# Fitting a helical minibinder to RuvA

A phenylalanine on a helix of RuvA, the bacterial Holliday junction branch migration protein, sits amid a hydrophobic patch bordered by charged side chains. A three-helix, 70-residue minibinder covers this patch. None of these binders has been made or assayed, so every structure and binding effect is a prediction.

Target sequence: ANIRSRKVGKFMYEYLKGLVTAVSPYYVVLEVQGVGYQLQVANPYRYTESTTDIVQIYVYQAVRDTDITLFGFYDLDEKQIFQKLISVSGIG

Starting binder: ESFEEEFKEILKLLKNMKPEKLKDVFKNNVFAAFYVVEENPEEKEKLKKFIKELFKEFEKMLEEKEKEEQ

Here is the predicted structure of the unmutated complex.
């Protein structure tokens, strides 16, 4: 069925700004106003845990039938390249 | 957009990047793109072929940038 082709009004993330509170092998946690967001990133070690340094990470929300995943990108150019790559694969 | 148009646009963005950023951008985007298409074998194969061609151009860019720094 094409349930997800019906319109559902949702707020989409462009980026998040906050503190990096955790770094793991394939994701980071960005805390924004008390909420910890798990962001899947390819190079988590670009980020350093900090209680003071505010970091901005660009976000793409991937919604699949089975899950919702937030991908993080260091800047807008990286997000744009990602979007072009998935467009080539036929996700569009 | 055709494969060739997207390929050229991606190369244009990559050519303006410093070598350090170029390596991170390539790694980050390949990882995320495959995760998104993981459940669709046809899209996975299309992306795999596209990335192979893009990686050849990526290697050329790194070699050119290293020579310019000498």
């Amino acid at each position: 069925a094409n349930i997800r082709s019906r319109k559902v009004g949702k707020f989409m993330y462009e980026y998040l700004k906050g503190l990096v509170t955790a770094v793991s092998p394939y994701y980071v946690v960005l805390e924004v106003q008390g909420v910890g967001y798990q962001l899947q990133v390819a190079n988590p070690y670009r980020y350093t845990e900090s209680t003071t340094d505010i970091v901005q990470i660009y976000v793409y929300q991937a919604v699949r039938d089975t899950d919702i995943t937030l991908f993080g990108f260091y800047d807008l150019d990286e997000k744009q390249i990602f979007q072009k790559l998935i467009s080539v694969s036929g996700i569009g | 957009e055709s494969f060739e148009e997207e390929f050229k646009e991606i190369l244009k963005l990559l050519k303006n990047m410093k070598p350090e950023k170029l390596k991170d951008v390539f790694k980050n985007n390949v990882f995320a793109a495959f995760y998104v298409v993981e459940e669709n074998p046809e899209e996975k194969e299309k992306l795999k072929k596209f990335i192979k061609e893009l990686f050849k151009e990526f290697e050329k860019m790194l070699e050119e940038k290293e020579k310019e720094e000498q």

Each trial mutates the baseline, the best design so far. Mutated positions belong to the binder, and the residues they contact belong to RuvA.

## 1. Lys21Ile/Asn28Gln/Ala33Gln/Val37Glu

Lys21 forms a salt bridge with Asp75, Asn28 rests on Ala42, Ala33 meets Phe82 and Leu85, and Val37 grazes Ser89. The set is predicted to diminish binding sharply and is dropped. No reliable pose emerges, though polar Gln33 plausibly suits its hydrophobic surroundings poorly.

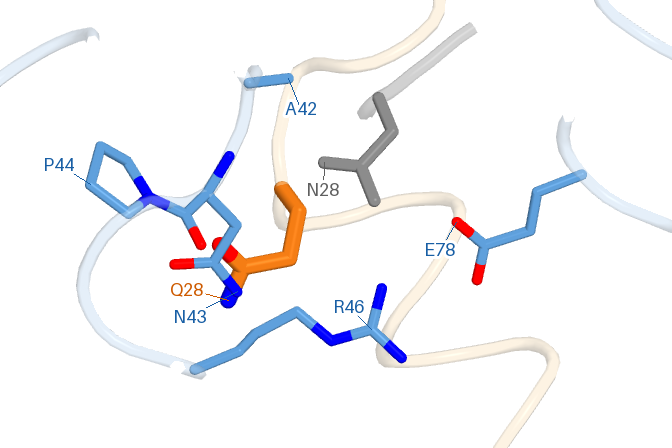
Asn28Gln overlaid on the earlier pose near Ala42, Arg46 and Glu78, with the old side chain gray, the new orange and target residues blue. The close-ups each come from a single predicted structure, whose polar contacts are dashed; a bond that most other predictions lack is treated as absent in the text.

## 2. Ala32Leu

Ala32, on helix 2, touches Phe71 and Phe82. Leucine is predicted to boost binding and enters the baseline. It also reaches Ala42 and Phe73, probably filling hydrophobic space that a methyl group leaves empty.

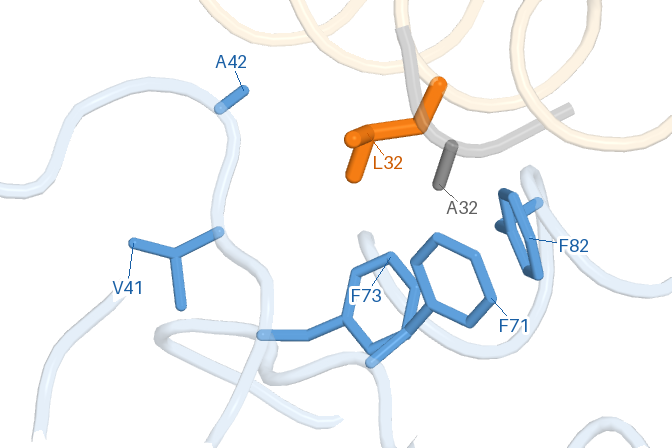
Ala32Leu among target Ala42, Phe71, Phe73 and Phe82.

## 3. Glu6Val/Asp24His/Asn28Asp/Val36Ala

Glu6 pairs with Lys84 and touches Val88, Asp24 has no stable partner, Asn28 meets Ala42, and Val36 contacts Phe71, Phe82 and Ile86. Together the mutations are predicted to boost binding, and all are kept. Val6 lies against Lys84, whose salt bridge passes to binder Glu9, while Ala36 gains a backbone hydrogen bond to Arg64. A smaller residue may let helix 2 settle closer, but its contribution is not isolated.

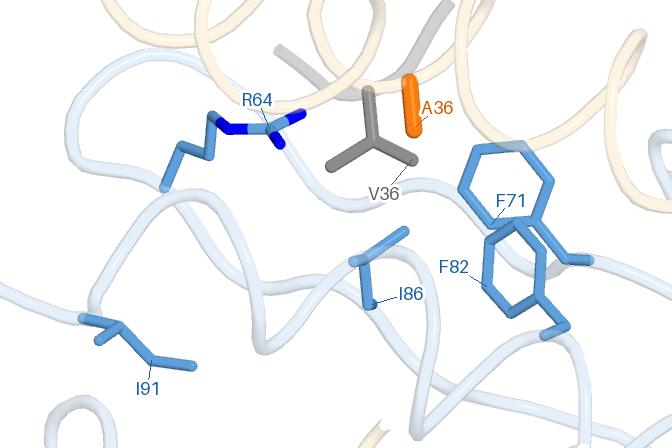
Val36Ala near target Arg64, Phe71 and Phe82.

## 4. Val25Lys/Asp28Asn/Ala36Ile/Leu54Ala

Val25 rests on Glu78, Asp28 on Ala42, and Ala36 on Phe71 and Phe82; Leu54 brushes Leu85. Predicted binding diminishes greatly, so the baseline stands. Yet Lys25 forms salt bridges with Asp75 and Glu78, and Ile36 reaches Ile86 and Ile91. Shortening Leu54 may weaken the binder's core enough to outweigh these additions.

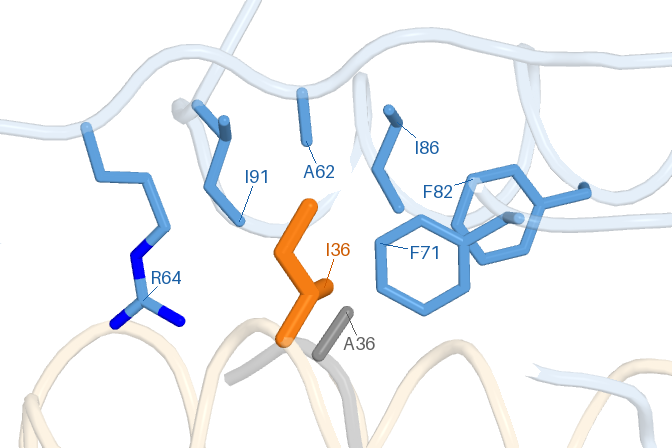
Ala36Ile near target Phe71, Phe82, Ile86 and Ile91.

## 5. Glu9Ile/Met17Arg/Val30Ala/Leu32Tyr

Glu9 pairs with Lys84, Met17 touches Asp77, Val30 skims Leu85, and Leu32 fills the aromatic pocket. This variant is predicted to diminish binding substantially and is discarded. Ile9 loses the salt bridge, Arg17 pairs with Asp75 and Asp77, and Tyr32 hydrogen-bonds to the backbone of Val41 and Ala42. Burying a bulky, hydroxyl-bearing ring may cost more than those bonds repay.

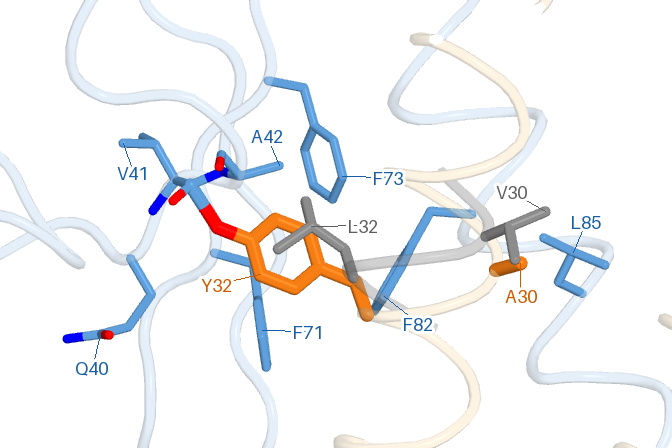
Leu32Tyr and Val30Ala with target Val41, Ala42, Phe82 and Leu85.

## 6. Asn29Phe

Asn29 lies against Ile81 and Phe82, hydrogen-bonding to the latter's backbone. Phenylalanine is predicted to diminish binding and is not kept. It loses these contacts and only grazes Leu85, suggesting too little room for a ring.

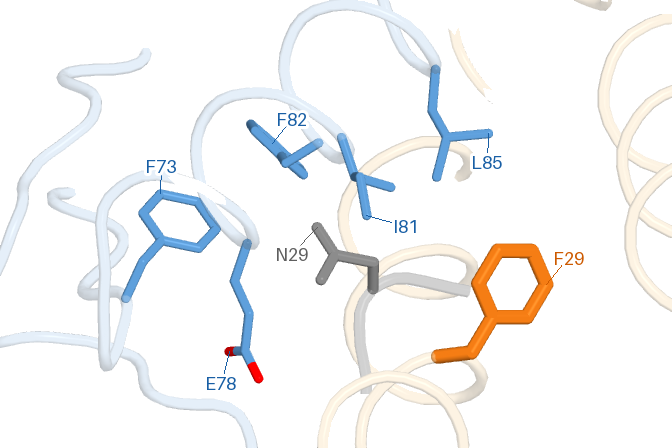
Asn29Phe near target Ile81, Phe82 and Leu85.

## 7. Glu1Gln/Asn29Ala/Pro41Lys/Glu43Gly

Glu1 pairs with Lys84, Asn29 sits against Ile81 and Phe82, Pro41 has no lasting contact, and Glu43 touches Ser89. The combination is predicted to boost binding and becomes the baseline. Gln1 hydrogen-bonds to Ser87 and, backbone to backbone, to Ser89; Gly43 brushes Gly90 and Ile91. Ala29 retains its packing without the hydrogen bond, consistent with a tight site, although credit belongs to the group.

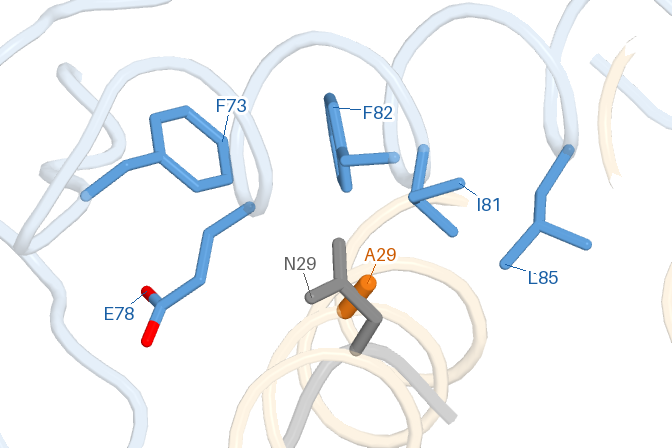
Asn29Ala beside target Ile81 and Phe82.

## 8. Val30Ile/Tyr35Phe/Ala36Asn/Lys46Arg

Val30 grazes Leu85, Tyr35 and Ala36 meet Phe71, and Lys46 lies along Gly90 and Ile91. These changes are predicted to diminish binding, leaving the baseline in place. Phe35 adds Gln40, Asn36 adds a hydrogen bond to Arg64, and Arg46 of the binder bonds to the Ser89 backbone. Placing an amide against Phe82 and Ile86 may offset those gains.

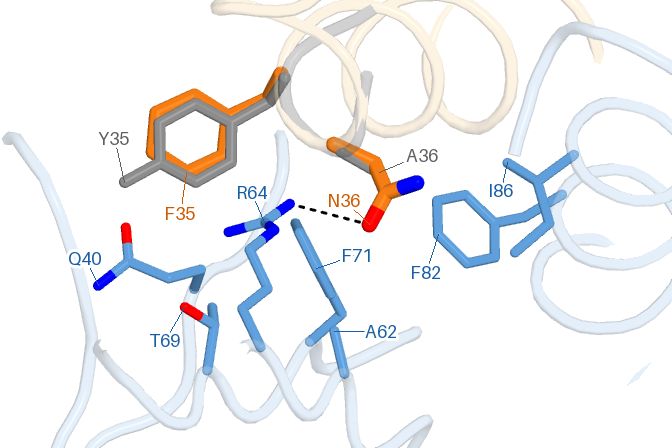
Ala36Asn and Tyr35Phe near target Gln40, Arg64 and Phe71.

## 9. Glu9Gln/Val30Arg/Leu32Val/Glu42Arg

Glu9 pairs with Lys84 and Leu32 occupies its pocket, while Val30 and Glu42 just reach Leu85 and Gly90, respectively. Binding is predicted to diminish steeply, and the set is rejected. Gln9 hydrogen-bonds to Lys84, but neither arginine finds a partner. Val32 loses Val41 and Ala42, probably underfilling the pocket.

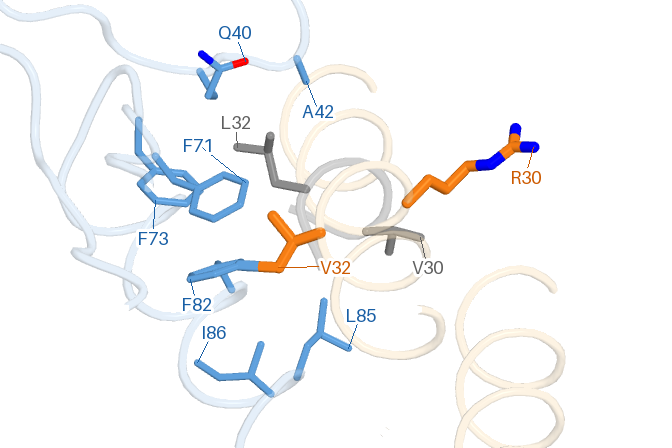
Leu32Val and Val30Arg near target Ala42, Phe71, Phe82 and Leu85.

## 10. Glu9Pro

Glu9, on helix 1, both packs against Lys84 and pairs with its charge. Proline leaves predicted binding essentially unchanged, so glutamate stays. Packing survives without the salt bridge, suggesting that this ion pair contributes little.

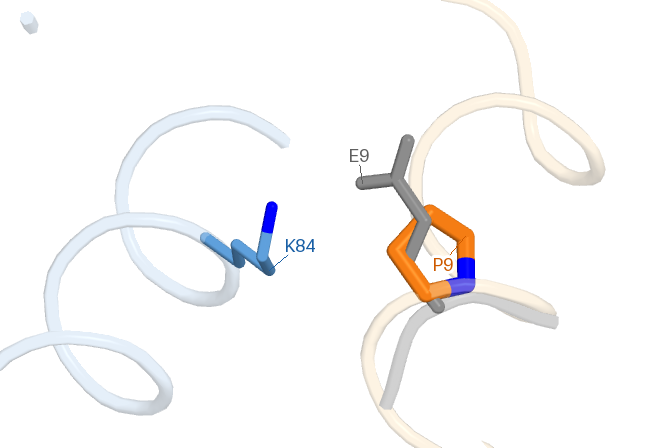
Glu9Pro beside target Lys84.

## 11. Phe7Leu/Phe58Tyr

Neither Phe7, on helix 1, nor Phe58, on helix 3, consistently touches RuvA. The pair is predicted to boost binding and is carried forward. The replacements also lack stable target contacts, so the interface offers no explanation; packing within the binder may be responsible.

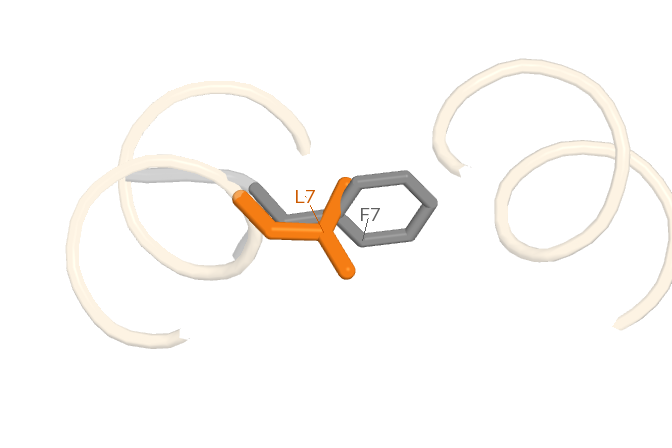
Phe7Leu, with no target residue close enough to draw.

## 12. Val6Asn/Val30Leu/Leu32Tyr/Phe50Tyr

Val6 touches Lys84 and Val88, Val30 skims Leu85, Leu32 sits in the pocket, and Phe50 covers Leu85 and Val88. The set is predicted to diminish binding markedly and is dropped. Asn6 trades packing for hydrogen bonds, Leu30 packs against Leu85, and both tyrosines keep their predecessors' neighbors, with Tyr32 bonding to the Ala42 backbone. Binder Gln1 loses its hydrogen bonds. Added polarity on a hydrophobic face is a plausible cause.

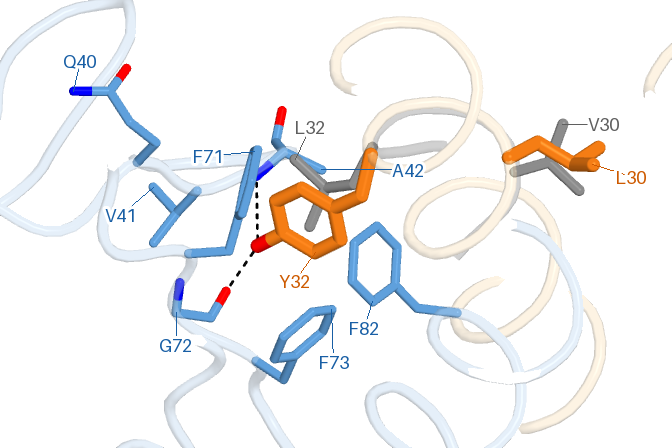
Leu32Tyr and Val30Leu with target Ala42, Phe71, Phe73 and Phe82.

## 13. Leu13Gln

Leu13 leans on Lys84. With glutamine, predicted binding is about the same, and leucine remains. Gln13 hydrogen-bonds to Asp77 and Gln80 and touches Ile81, while binder Gln1 and Glu9 lose their polar links. Gains and losses apparently balance at this edge.

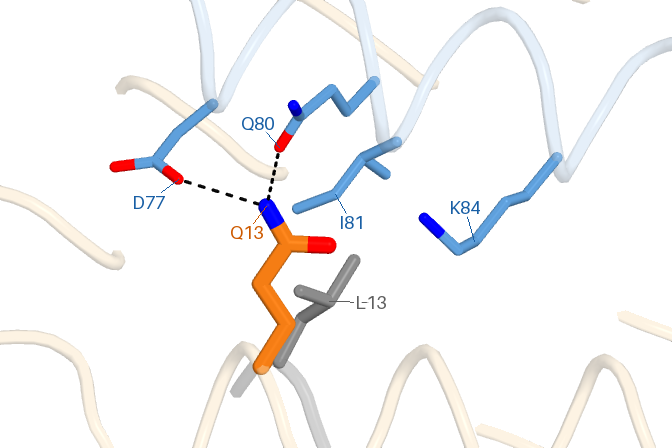
Leu13Gln among target Asp77, Gln80, Ile81 and Lys84.

## 14. Ile10Met/Ala29Ile/Phe31Met/Tyr35Pro

Ile10 meets Lys84 and Leu85, Ala29 meets Ile81 and Phe82, Phe31 touches Ala42, and Tyr35 bonds to Gln40 while covering Phe71. This combination is predicted to diminish binding heavily and is set aside. Met10 and Ile29 gain neighbors, but Met31 loses contact and Pro35 makes only a backbone bond to Arg64. Lost aromatic packing, crowding at 29 and a proline within helix 2 could each contribute.

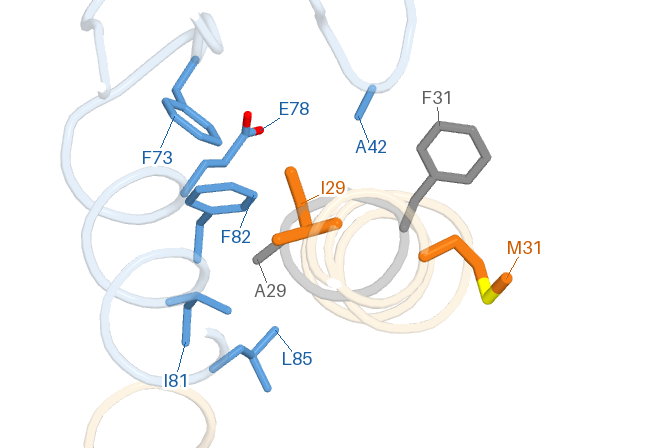
Ala29Ile and Phe31Met near target Ala42, Ile81 and Phe82.

## 15. Ala33Gly/Tyr35Gln/Ala36Val/Gly43Tyr

Ala33 contacts Phe82 and Leu85, Tyr35 contacts Gln40 and Phe71, Ala36 bonds to Arg64, and Gly43 brushes Gly90 and Ile91. Predicted binding diminishes sharply, and the baseline holds. Tyr43 packs along Ser89 to Ile91, but Gly33 makes only glancing contact, Gln35 loses Gln40, and the Arg64 backbone bond moves from position 36 to 35. Glycine may both leave a gap and loosen the helix.

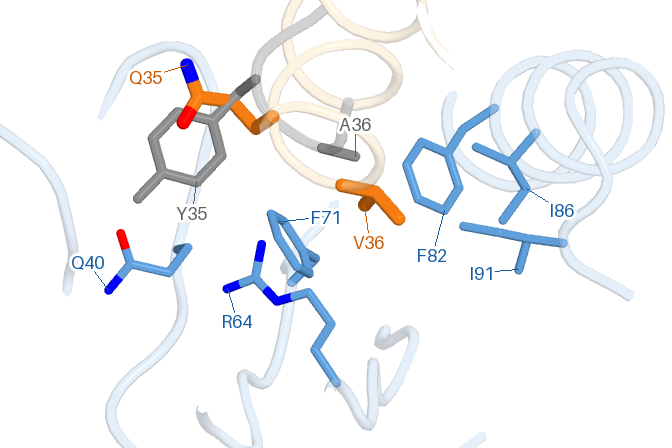
Ala36Val and Tyr35Gln near target Gln40, Arg64 and Phe71.

## 16. Glu9Gln/Leu13Asn/Leu32Val/Ala33Arg

Glu9 and Leu13 contact Lys84, Leu32 fills the pocket, and Ala33 faces Phe82 and Leu85. The mutations are predicted to diminish binding greatly and are not retained. The pose shifts: Gln9 hydrogen-bonds to Lys84, Asn13 scarcely reaches it, Val32 touches only Phe82 and Leu85, and Arg33 has no steady partner. A long, charged side chain probably cannot fit where alanine sat.

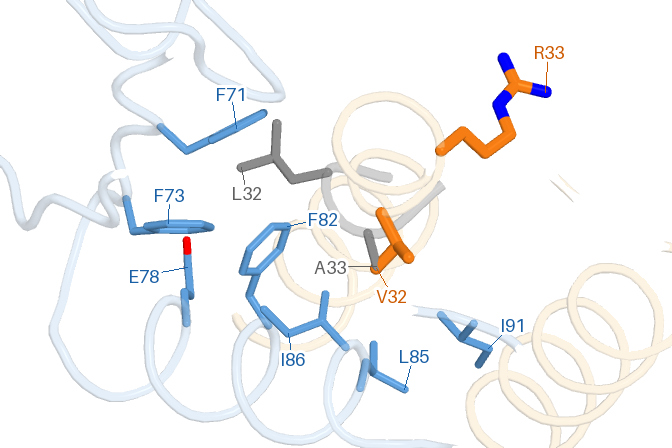
Leu32Val and Ala33Arg near target Phe71, Phe82 and Leu85.

## What RuvA wants from a binder

The best design comes from trial 11, includes the mutations of trials 2, 3 and 7, and is predicted to bind far better than the start.

Final binder: QSFEEVLKEILKLLKNMKPEKLKHVFKDAVFLAFYAVEENKEGKEKLKKFIKELFKEYEKMLEEKEKEEQ

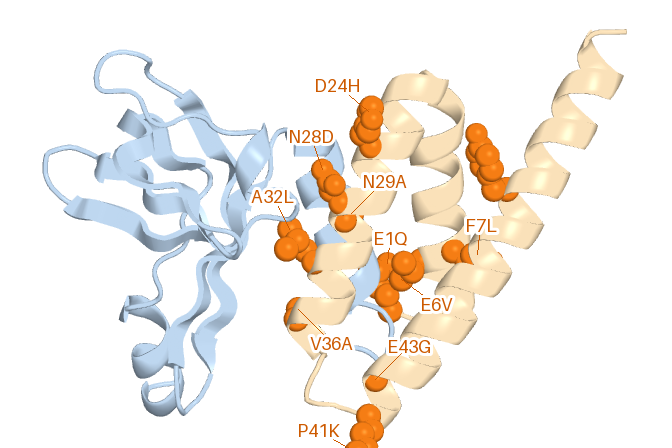
The final complex, with RuvA pale blue, the binder pale orange and side chains that differ from the start as orange spheres.

The predictions favor a close hydrophobic fit of helix 2 around target Phe82. Binder Leu32 has the clearest support, reaching target Val41, Ala42, Phe71, Phe73 and Phe82. Alanines at binder positions 29, 33 and 36 surround it, while Phe31 and Tyr35 cover target Ala42 and Phe71. From the other helices, binder Val6, Ile10, Leu47 and Phe50 supply nonpolar packing along target Lys84, Leu85, Val88 and Ile91.

At the rim, binder Lys21 and Asp28 pair with target Asp77 and Arg46, though neither pairing is tested alone, and binder positions 9 and 13 tolerate substitution. The predictions argue against phenylalanine at 29 and, from grouped mutations only, against tyrosine or valine at 32, glycine or long polar residues at 33, and larger residues at 36. They favor preserving the central fit over adding hydrogen bonds or salt bridges.